# Side-chain swaps in a minibinder against an OmpA-like domain

The target was an OmpA-like domain-containing protein from a Deltaproteobacteria bacterium.

Target sequence: MIRQGSGLAVLSLTLGVAGSMGCPSAYERTYNRETQRLETQQKEETEQERAAHAEAQKYAAVAYFDVGSAELRPASQRELDWFVKQMEPYPKAVIEVNGFADSTGGEATNQALSKERADTVANYLESKGIESSRIVTQAFSTQFPAASNESTQGRRNNRRVEVTVR

Starting binder sequence: GKFTDKDFEKLYKLMDEWLKKNADNFDEEEFKKEFMKIMKSFDAEIDPDDLEYMKASYLLRFKRIAAMRQQ

The two are predicted to dock like this:
Amino acid sequence: MIRQGSGLAVLSLTLGVAGSMGCPSAYERTYNRETQRLETQQKEETEQERAAHAEAQKYAAVAYFDVGSAELRPASQRELDWFVKQMEPYPKAVIEVNGFADSTGGEATNQALSKERADTVANYLESKGIESSRIVTQAFSTQFPAASNESTQGRRNNRRVEVTVR
Amino acid sequence: GKFTDKDFEKLYKLMDEWLKKNADNFDEEEFKKEFMKIMKSFDAEIDPDDLEYMKASYLLRFKRIAAMRQQ
Repeated sequence: MIRQGSGLAVLSLTLGVAGSMGCPSAYERTYNRETQRLETQQKEETEQERAAHAEAQKYAAVAYFDVGSAELRPASQRELDWFVKQMEPYPKAVIEVNGFADSTGGEATNQALSKERADTVANYLESKGIESSRIVTQAFSTQFPAASNESTQGRRNNRRVEVTVR
Repeated sequence: GKFTDKDFEKLYKLMDEWLKKNADNFDEEEFKKEFMKIMKSFDAEIDPDDLEYMKASYLLRFKRIAAMRQQ
């Protein structure tokens, strides 16, 4: 382990910025070794678990919201119910719940709204049987628009929560 | 009549079948045509806003899947 090396060439490692007096090769070897460990761990996952994870990743849901609202529409509830049903074979799947707002309003309002939307969807998934430990919520405010904020339809598409499998 | 949970499940299956055939050559305009064709086949009343939201939802998911196949 190279985290802390008493008496190792720590000075050459600590000074190894861009290969001047440091030792970029030693840093690179450490980085490559850790990358190889992660790759080996993935290979050691059973093919069955890897196939199940890949299959679960094909499912996603999106909930849409009216202006200024974090209330789930009936069509969104149906889509979320369907998603929960599809997750039944994948009890280890980690579910990302990412909230968004359109560009109207101030940043503080949009951040809070995107968080409230994500929380509403996460709470709904929990109420339908998804364990809270499997749900990761994030709030992105106006970042990563799905469509142009310059049109009414684009702003509708941006007022959303995306539900995906990690 | 109204768009039911059973109609929703059938829509999902039909759209999934379309995606399996079209993901490698995904075309957003062909997706929109197919989505509207399938929705009309249900002969069901649906809120126009919900219709647009459902179309946007499928489009976003399908674009994600198509992009993953190109990796």

All structures and binding outcomes here were estimated by computation, and none was measured.

## 1. Tyrosine 12 to threonine

Swapping tyrosine 12 to threonine, in the binder's first helix, was predicted to be beneficial. The tyrosine had rested against target Tyr59 and Trp82, whereas threonine had no lasting partner. Elsewhere, binder Met54 reached target Ala75 and binder Ser57 hydrogen-bonded to the backbone of target Val62, although binder Glu9 lost its salt bridge to target Lys85. Removing the ring may have let the third helix settle better. This candidate became the baseline.

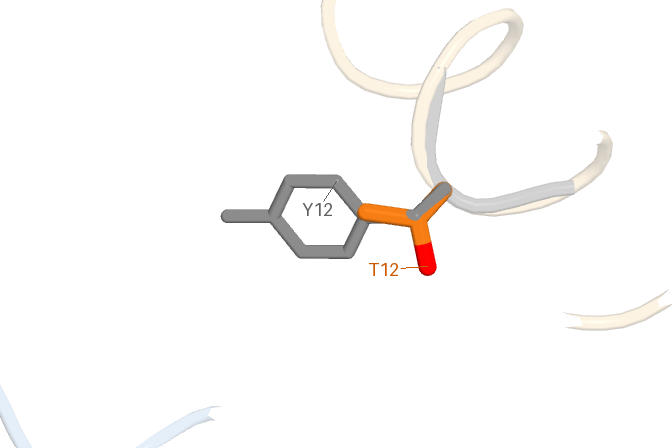
Tyrosine 12 to threonine, with the old binder laid onto the new pose, the old side chain gray and the new one orange; target residues, blue in close-ups, are too distant to appear. Throughout, dashed lines are the polar contacts of just the one model drawn; the text follows the consensus of the predictions, so the two can differ.

## 2. Lysine 20 to glutamate

Changing lysine 20 to glutamate was predicted to be neutral. Neither side chain made steady contact with the target from this spot in the first helix, which probably explains why reversing the charge mattered so little. The baseline was kept.

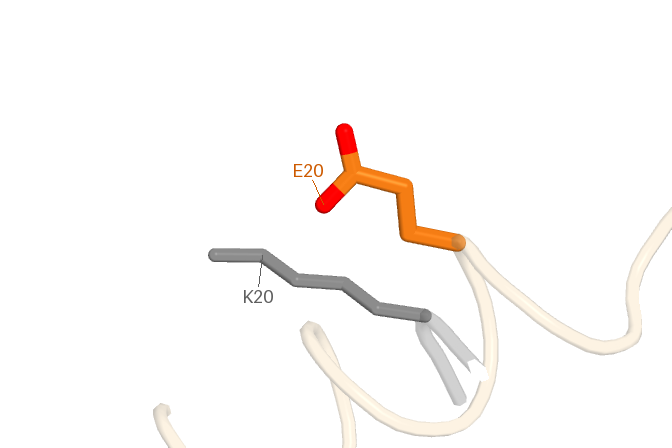
Lysine 20 to glutamate, with no target residue near enough to draw.

## 3. Serine 57 to tryptophan

The swap of serine 57 to tryptophan, in the third helix, made the candidate far less likely to bind, by the model. Serine had hydrogen-bonded to the backbone of target Val62 and sat against target Glu79. The variant could not be placed reliably, suggesting that this site had no room for a bulky ring. Serine stayed.

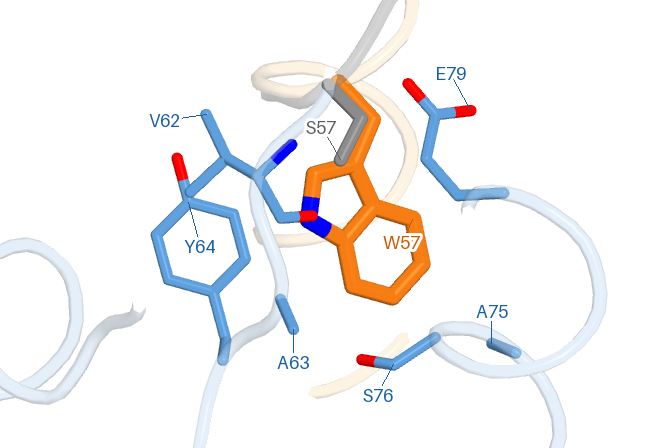
Serine 57 to tryptophan, with target Val62, Tyr64, Ala75 and Glu79 among the residues shown.

## 4. Phenylalanine 3 to aspartate and aspartate 50 to alanine

This candidate combined phenylalanine 3 to aspartate with aspartate 50 to alanine, and the predicted effect was strongly negative. Binder Phe3, in a loop, had touched target Arg78 and made a backbone hydrogen bond to it. Binder Asp50, in the third helix, had formed a salt bridge with target Arg73 and leaned on Pro74 and Ala75. No dependable complex emerged, and this candidate alone could not apportion the blame. Both swaps were dropped.

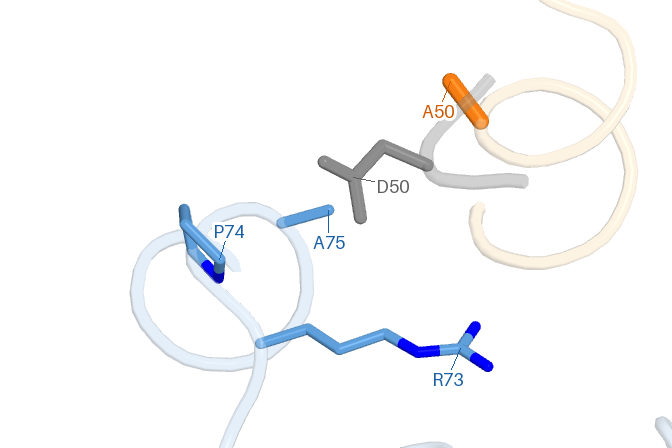
Aspartate 50 to alanine, beside target Arg73, Pro74 and Ala75.

## 5. Phenylalanine 8 to glutamine

In the first helix, phenylalanine 8 to glutamine was predicted to be harmless. Glutamine lay against target Arg78 as the ring had, so that contact apparently did not require an aromatic group. Salt bridges from binder Asp5 to target Arg78 and from binder Asp49 to target Arg156 disappeared at no evident cost. The baseline did not change.

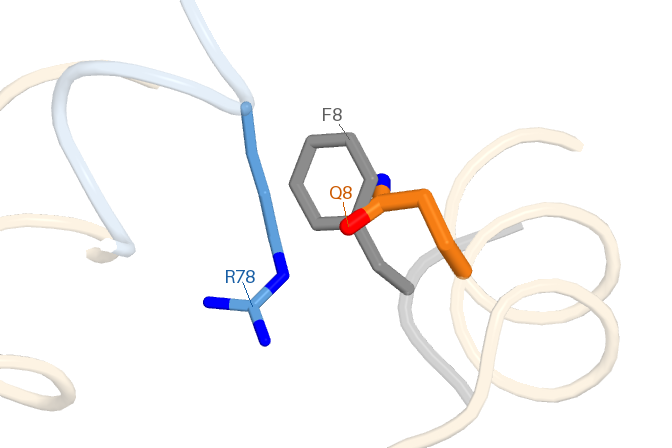
Phenylalanine 8 to glutamine, next to target Arg78.

## 6. Methionine 54 to phenylalanine and arginine 64 to tyrosine

With methionine 54 to phenylalanine and arginine 64 to tyrosine, both in the third helix, the candidate was expected to be a weaker binder. Position 54 still touched target Ala75. Binder Arg64 had contacted target Ala60 and hydrogen-bonded to the backbone of target Gln57, a residue that tyrosine only grazed. Binder Ser57 also traded its hydrogen bond to target Val62 for one to Glu79. Losing these bonds to the target's backbone may have hurt, though neither swap was tested alone. Neither was kept.

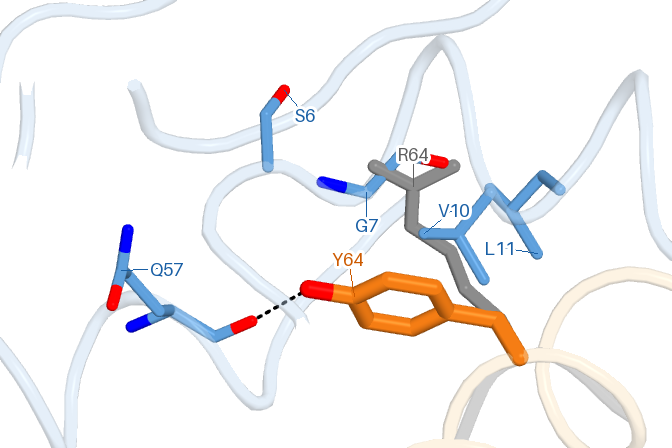
Arginine 64 to tyrosine, with the old binder laid onto the new pose, near target Ser6, Gly7, Val10, Leu11 and Gln57.

## 7. Aspartate 49 to tryptophan and methionine 54 to tryptophan

Pairing aspartate 49 to tryptophan with methionine 54 to tryptophan was predicted to be harmful. Binder Asp49, in the third helix, had formed a salt bridge with target Arg156, despite the like charge of target Asp66 nearby. Its replacement lay against target Arg73, Gln153 and Arg156. Binder Trp54 gave up methionine's contact with target Ala75 and merely brushed Glu79, while binder Ser57 and Leu60 lost contacts with target Val62. The added bulk may have unseated the helix. The baseline stood.

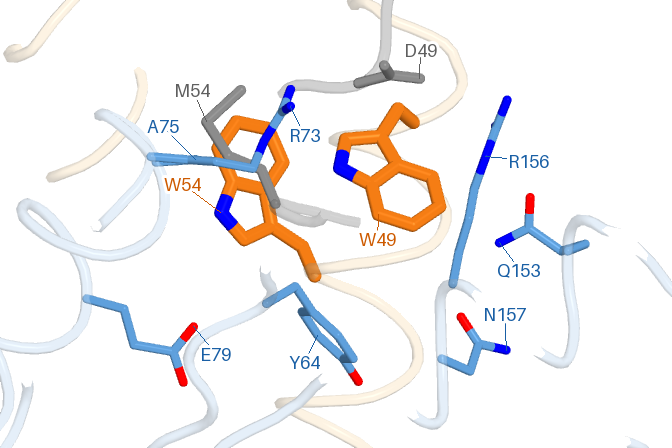
Aspartate 49 and methionine 54 each swapped to tryptophan, with target residues including Arg73, Ala75, Glu79, Gln153 and Arg156.

## 8. Alanine 56 to isoleucine

For alanine 56 to isoleucine, in the third helix, the predicted effect was negative. Both side chains touched target Tyr64. Binder Glu52 gained a hydrogen bond to target Gln153, but binder Leu60 parted from target Val62. A branched side chain perhaps held the helix away from this target strand. Alanine was retained.

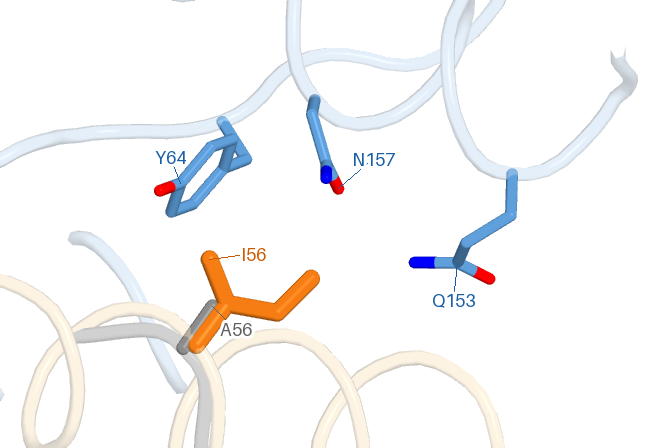
Alanine 56 to isoleucine, with target Tyr64, Gln153 and Asn157.

## 9. Aspartate 47 to leucine and arginine 61 to valine

Together, aspartate 47 to leucine and arginine 61 to valine were predicted to be highly deleterious. The binder's loop residue Asp47 had paired with target Arg73. Binder Arg61, in the third helix, had paired with target Glu79 and rested on Trp82. Hydrophobic side chains cannot form salt bridges, which may be why no convincing bound arrangement was found. The swaps were discarded.

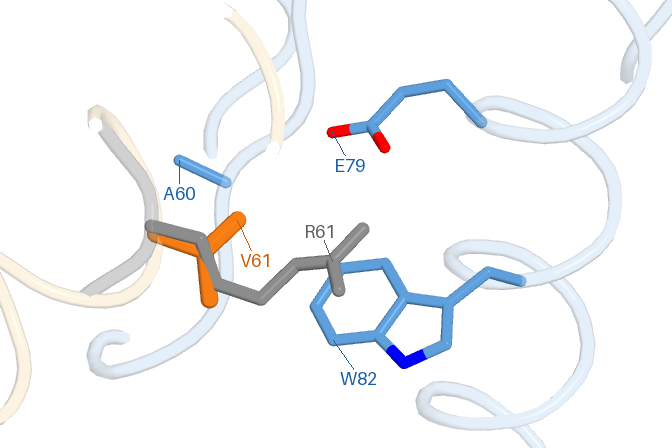
Arginine 61 to valine, with the variant laid onto the earlier design's pose, near target Ala60, Glu79 and Trp82.

## 10. Phenylalanine 3 to tyrosine

Swapping phenylalanine 3 to tyrosine left the candidate about as likely to bind, by the model. Tyrosine preserved both the packing and the backbone hydrogen bond with target Arg78, so its hydroxyl seemed to add little. New contacts elsewhere, including binder Met68 with target Gln57, brought no clear gain. The baseline remained.

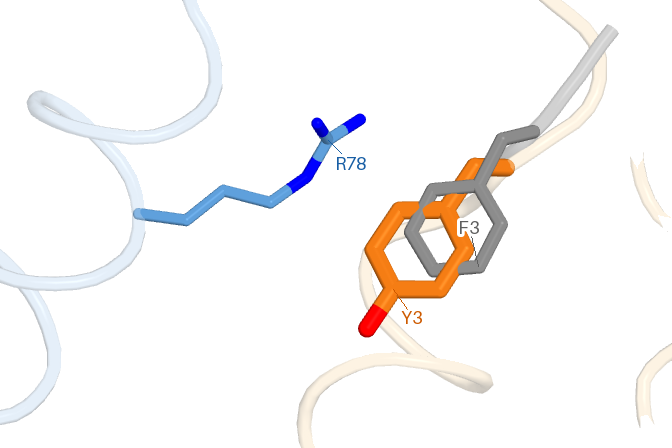
Phenylalanine 3 to tyrosine, alongside target Arg78.

## 11. Arginine 61 to methionine

A candidate carrying only arginine 61 to methionine was expected to be a much weaker binder. Methionine is long and flexible but lacks the charge that had paired with target Glu79, and the variant had no trustworthy placement. Taken with the valine candidate, this suggested that hydrophobic packing could not replace arginine's charged, hydrogen-bonding tip. Arginine stayed.

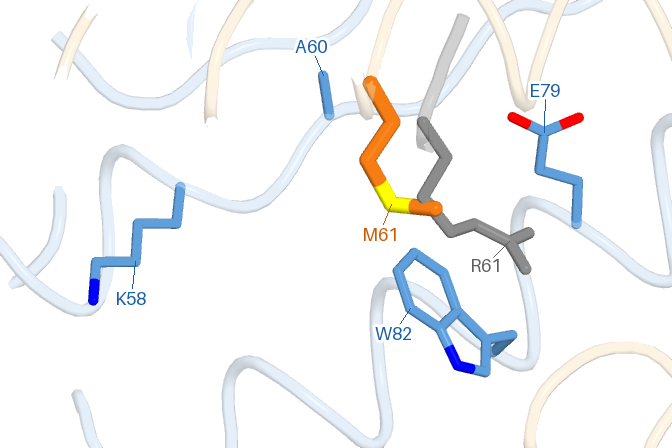
Arginine 61 to methionine, with target Lys58, Ala60, Glu79 and Trp82.

## 12. Aspartate 50 to glycine

On its own, aspartate 50 to glycine was predicted to be very harmful. It removed the side chain that had met target Arg73, Pro74 and Ala75, and the binder's position became uncertain. Glycine can destabilize a helix, but the candidate containing helix-friendly alanine had also fared badly, so the missing carboxylate was a plausible shared cause. The swap was not kept.

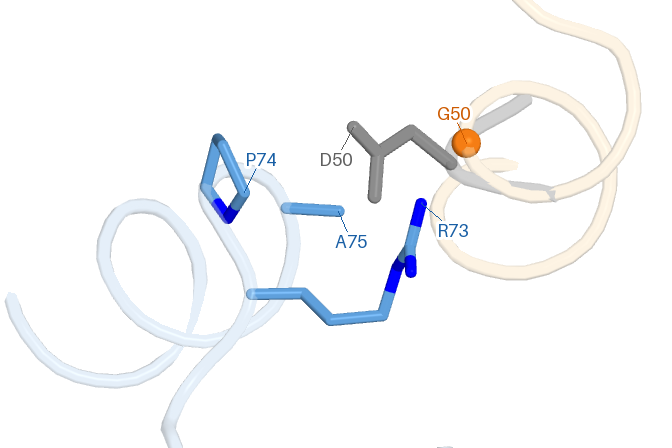
Aspartate 50 to glycine, with the variant laid onto the earlier design's pose, beside target Arg73, Pro74 and Ala75.

## 13. Threonine 12 to glutamine and tyrosine 53 to valine

This candidate combined threonine 12 to glutamine with tyrosine 53 to valine, and the predicted effect was strongly positive. Glutamine reached target Trp82, where threonine had made no steady contact. In the third helix, binder Tyr53 had touched target Tyr64 and Arg73, while valine nestled among Tyr64, Ala75 and Glu79.

The binder also shifted. Its Asp49 left the like charge of target Asp66 and paired with Arg73, and its Ala56 reached target Val62, though its Phe3 and Asp5 lost polar contacts with target Arg78. Compact valine may have allowed a closer fit, but the contributions could not be separated. Both swaps entered the baseline.

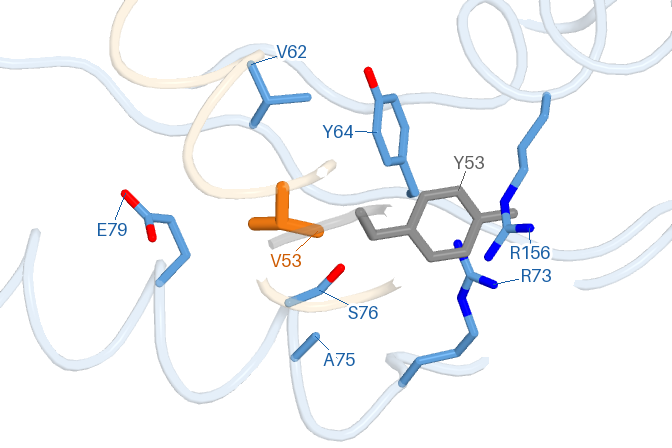
Tyrosine 53 to valine, with target residues including Tyr64, Arg73, Ala75 and Glu79.

## 14. Phenylalanine 8 to arginine

Changing phenylalanine 8 to arginine gave a candidate expected to be a much stronger binder. In the shifted complex, phenylalanine had lain against target Trp82. Arginine kept that contact and added a salt bridge to target Glu79, so a long, positive side chain appeared to suit this aromatic and acidic patch. Salt bridges also formed from binder Glu9 to target Lys85 and from binder Asp47 to target Arg78. This candidate became the baseline.

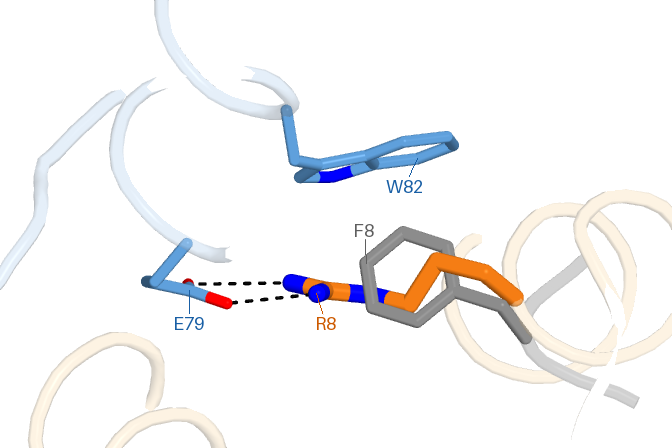
Phenylalanine 8 to arginine, with target Glu79 and Trp82.

## 15. Lysine 6 to glutamate and arginine 8 to histidine

Lysine 6 to glutamate, together with arginine 8 to histidine, was predicted to be neutral. Binder position 6 had no stable target partner before or after. Histidine still touched target Trp82 but lost the salt bridge to Glu79, while binder Asp5 replaced Glu9 as the partner of target Lys85. The bridge from position 8 therefore seemed dispensable here, and the contacts did not fully explain arginine's advantage over phenylalanine. The baseline kept Lys6 and Arg8.

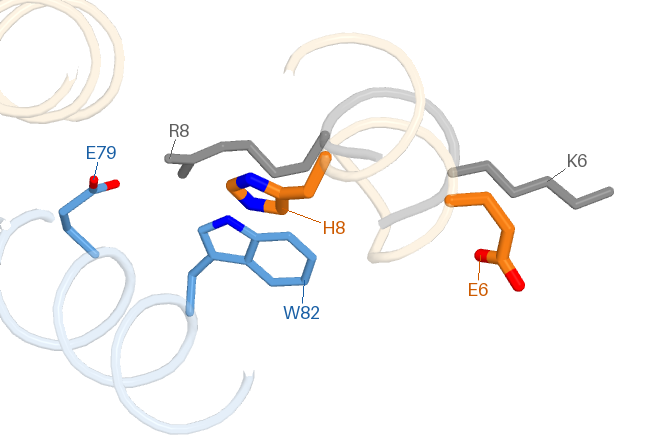
Arginine 8 to histidine and lysine 6 to glutamate, with target Glu79 and Trp82.

## 16. Valine 53 to tryptophan

The swap of valine 53 to tryptophan was predicted to be severely deleterious. Tryptophan retained valine's contacts with target Tyr64, Ala75 and Glu79, reached Arg73 and hydrogen-bonded to Ser76. However, binder Gln12 left target Trp82, and binder Asp50 left target Ala75. The large ring probably disturbed the overall fit even as it touched more of the target. Valine stayed.

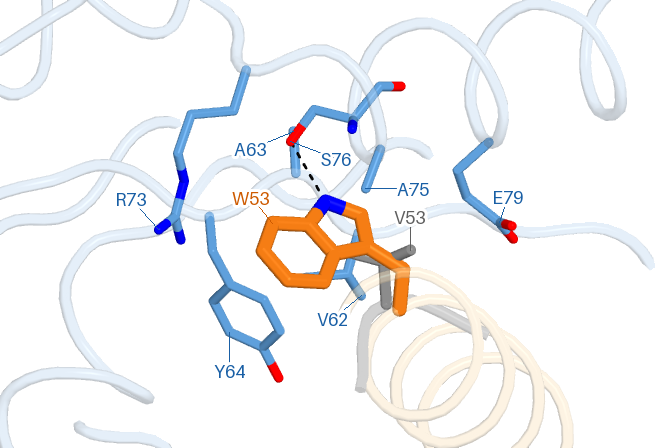
Valine 53 to tryptophan, with target residues including Tyr64, Arg73, Ala75, Ser76 and Glu79.

## The final design and what the predictions favored

Candidate 14 was the best overall and was expected to be a far stronger binder than the start. It carried phenylalanine 8 to arginine, tyrosine 12 to glutamine (by way of threonine) and tyrosine 53 to valine.

Final binder sequence: GKFTDKDREKLQKLMDEWLKKNADNFDEEEFKKEFMKIMKSFDAEIDPDDLEVMKASYLLRFKRIAAMRQQ

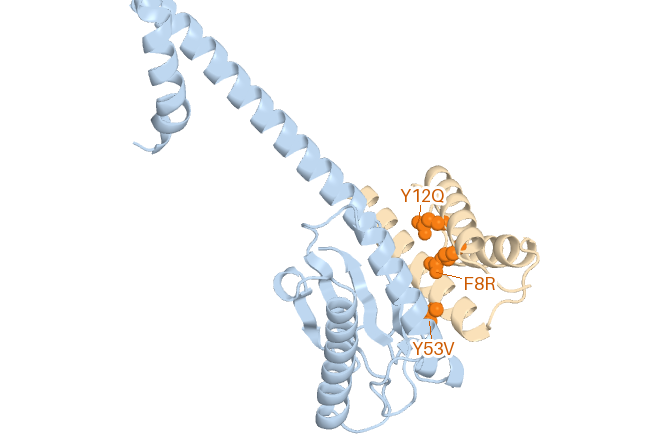
The whole final complex, with the target pale blue, the binder pale orange and the side chains that differ from the start as orange spheres.

The predictions favored compact side chains where the binder's third helix met target Val62, Tyr64, Ala75 and Glu79: valine at 53, alanine at 56 and a hydrogen-bonding serine at 57. Binder Leu60, never varied, extended this packing to target Glu162 and Thr164.

Around that center, they favored charged residues. Binder Asp47 and Asp50 finished paired with target Arg78, and binder Asp49 with target Arg73. Binder Arg61 and Arg64 hydrogen-bonded to the target backbone at Lys58 and Val165, respectively. On the first helix, the favored design placed polar Arg8, Glu9 and Gln12 against target Trp82, with histidine also tolerated at 8 in a paired swap.

The predictions argued against extra bulk at binder positions 53, 56 and 57, and against removing the charge at 50 or 61. Aromatic residues at 49, 54 and 64 also looked unfavorable, although that evidence came only from combined swaps.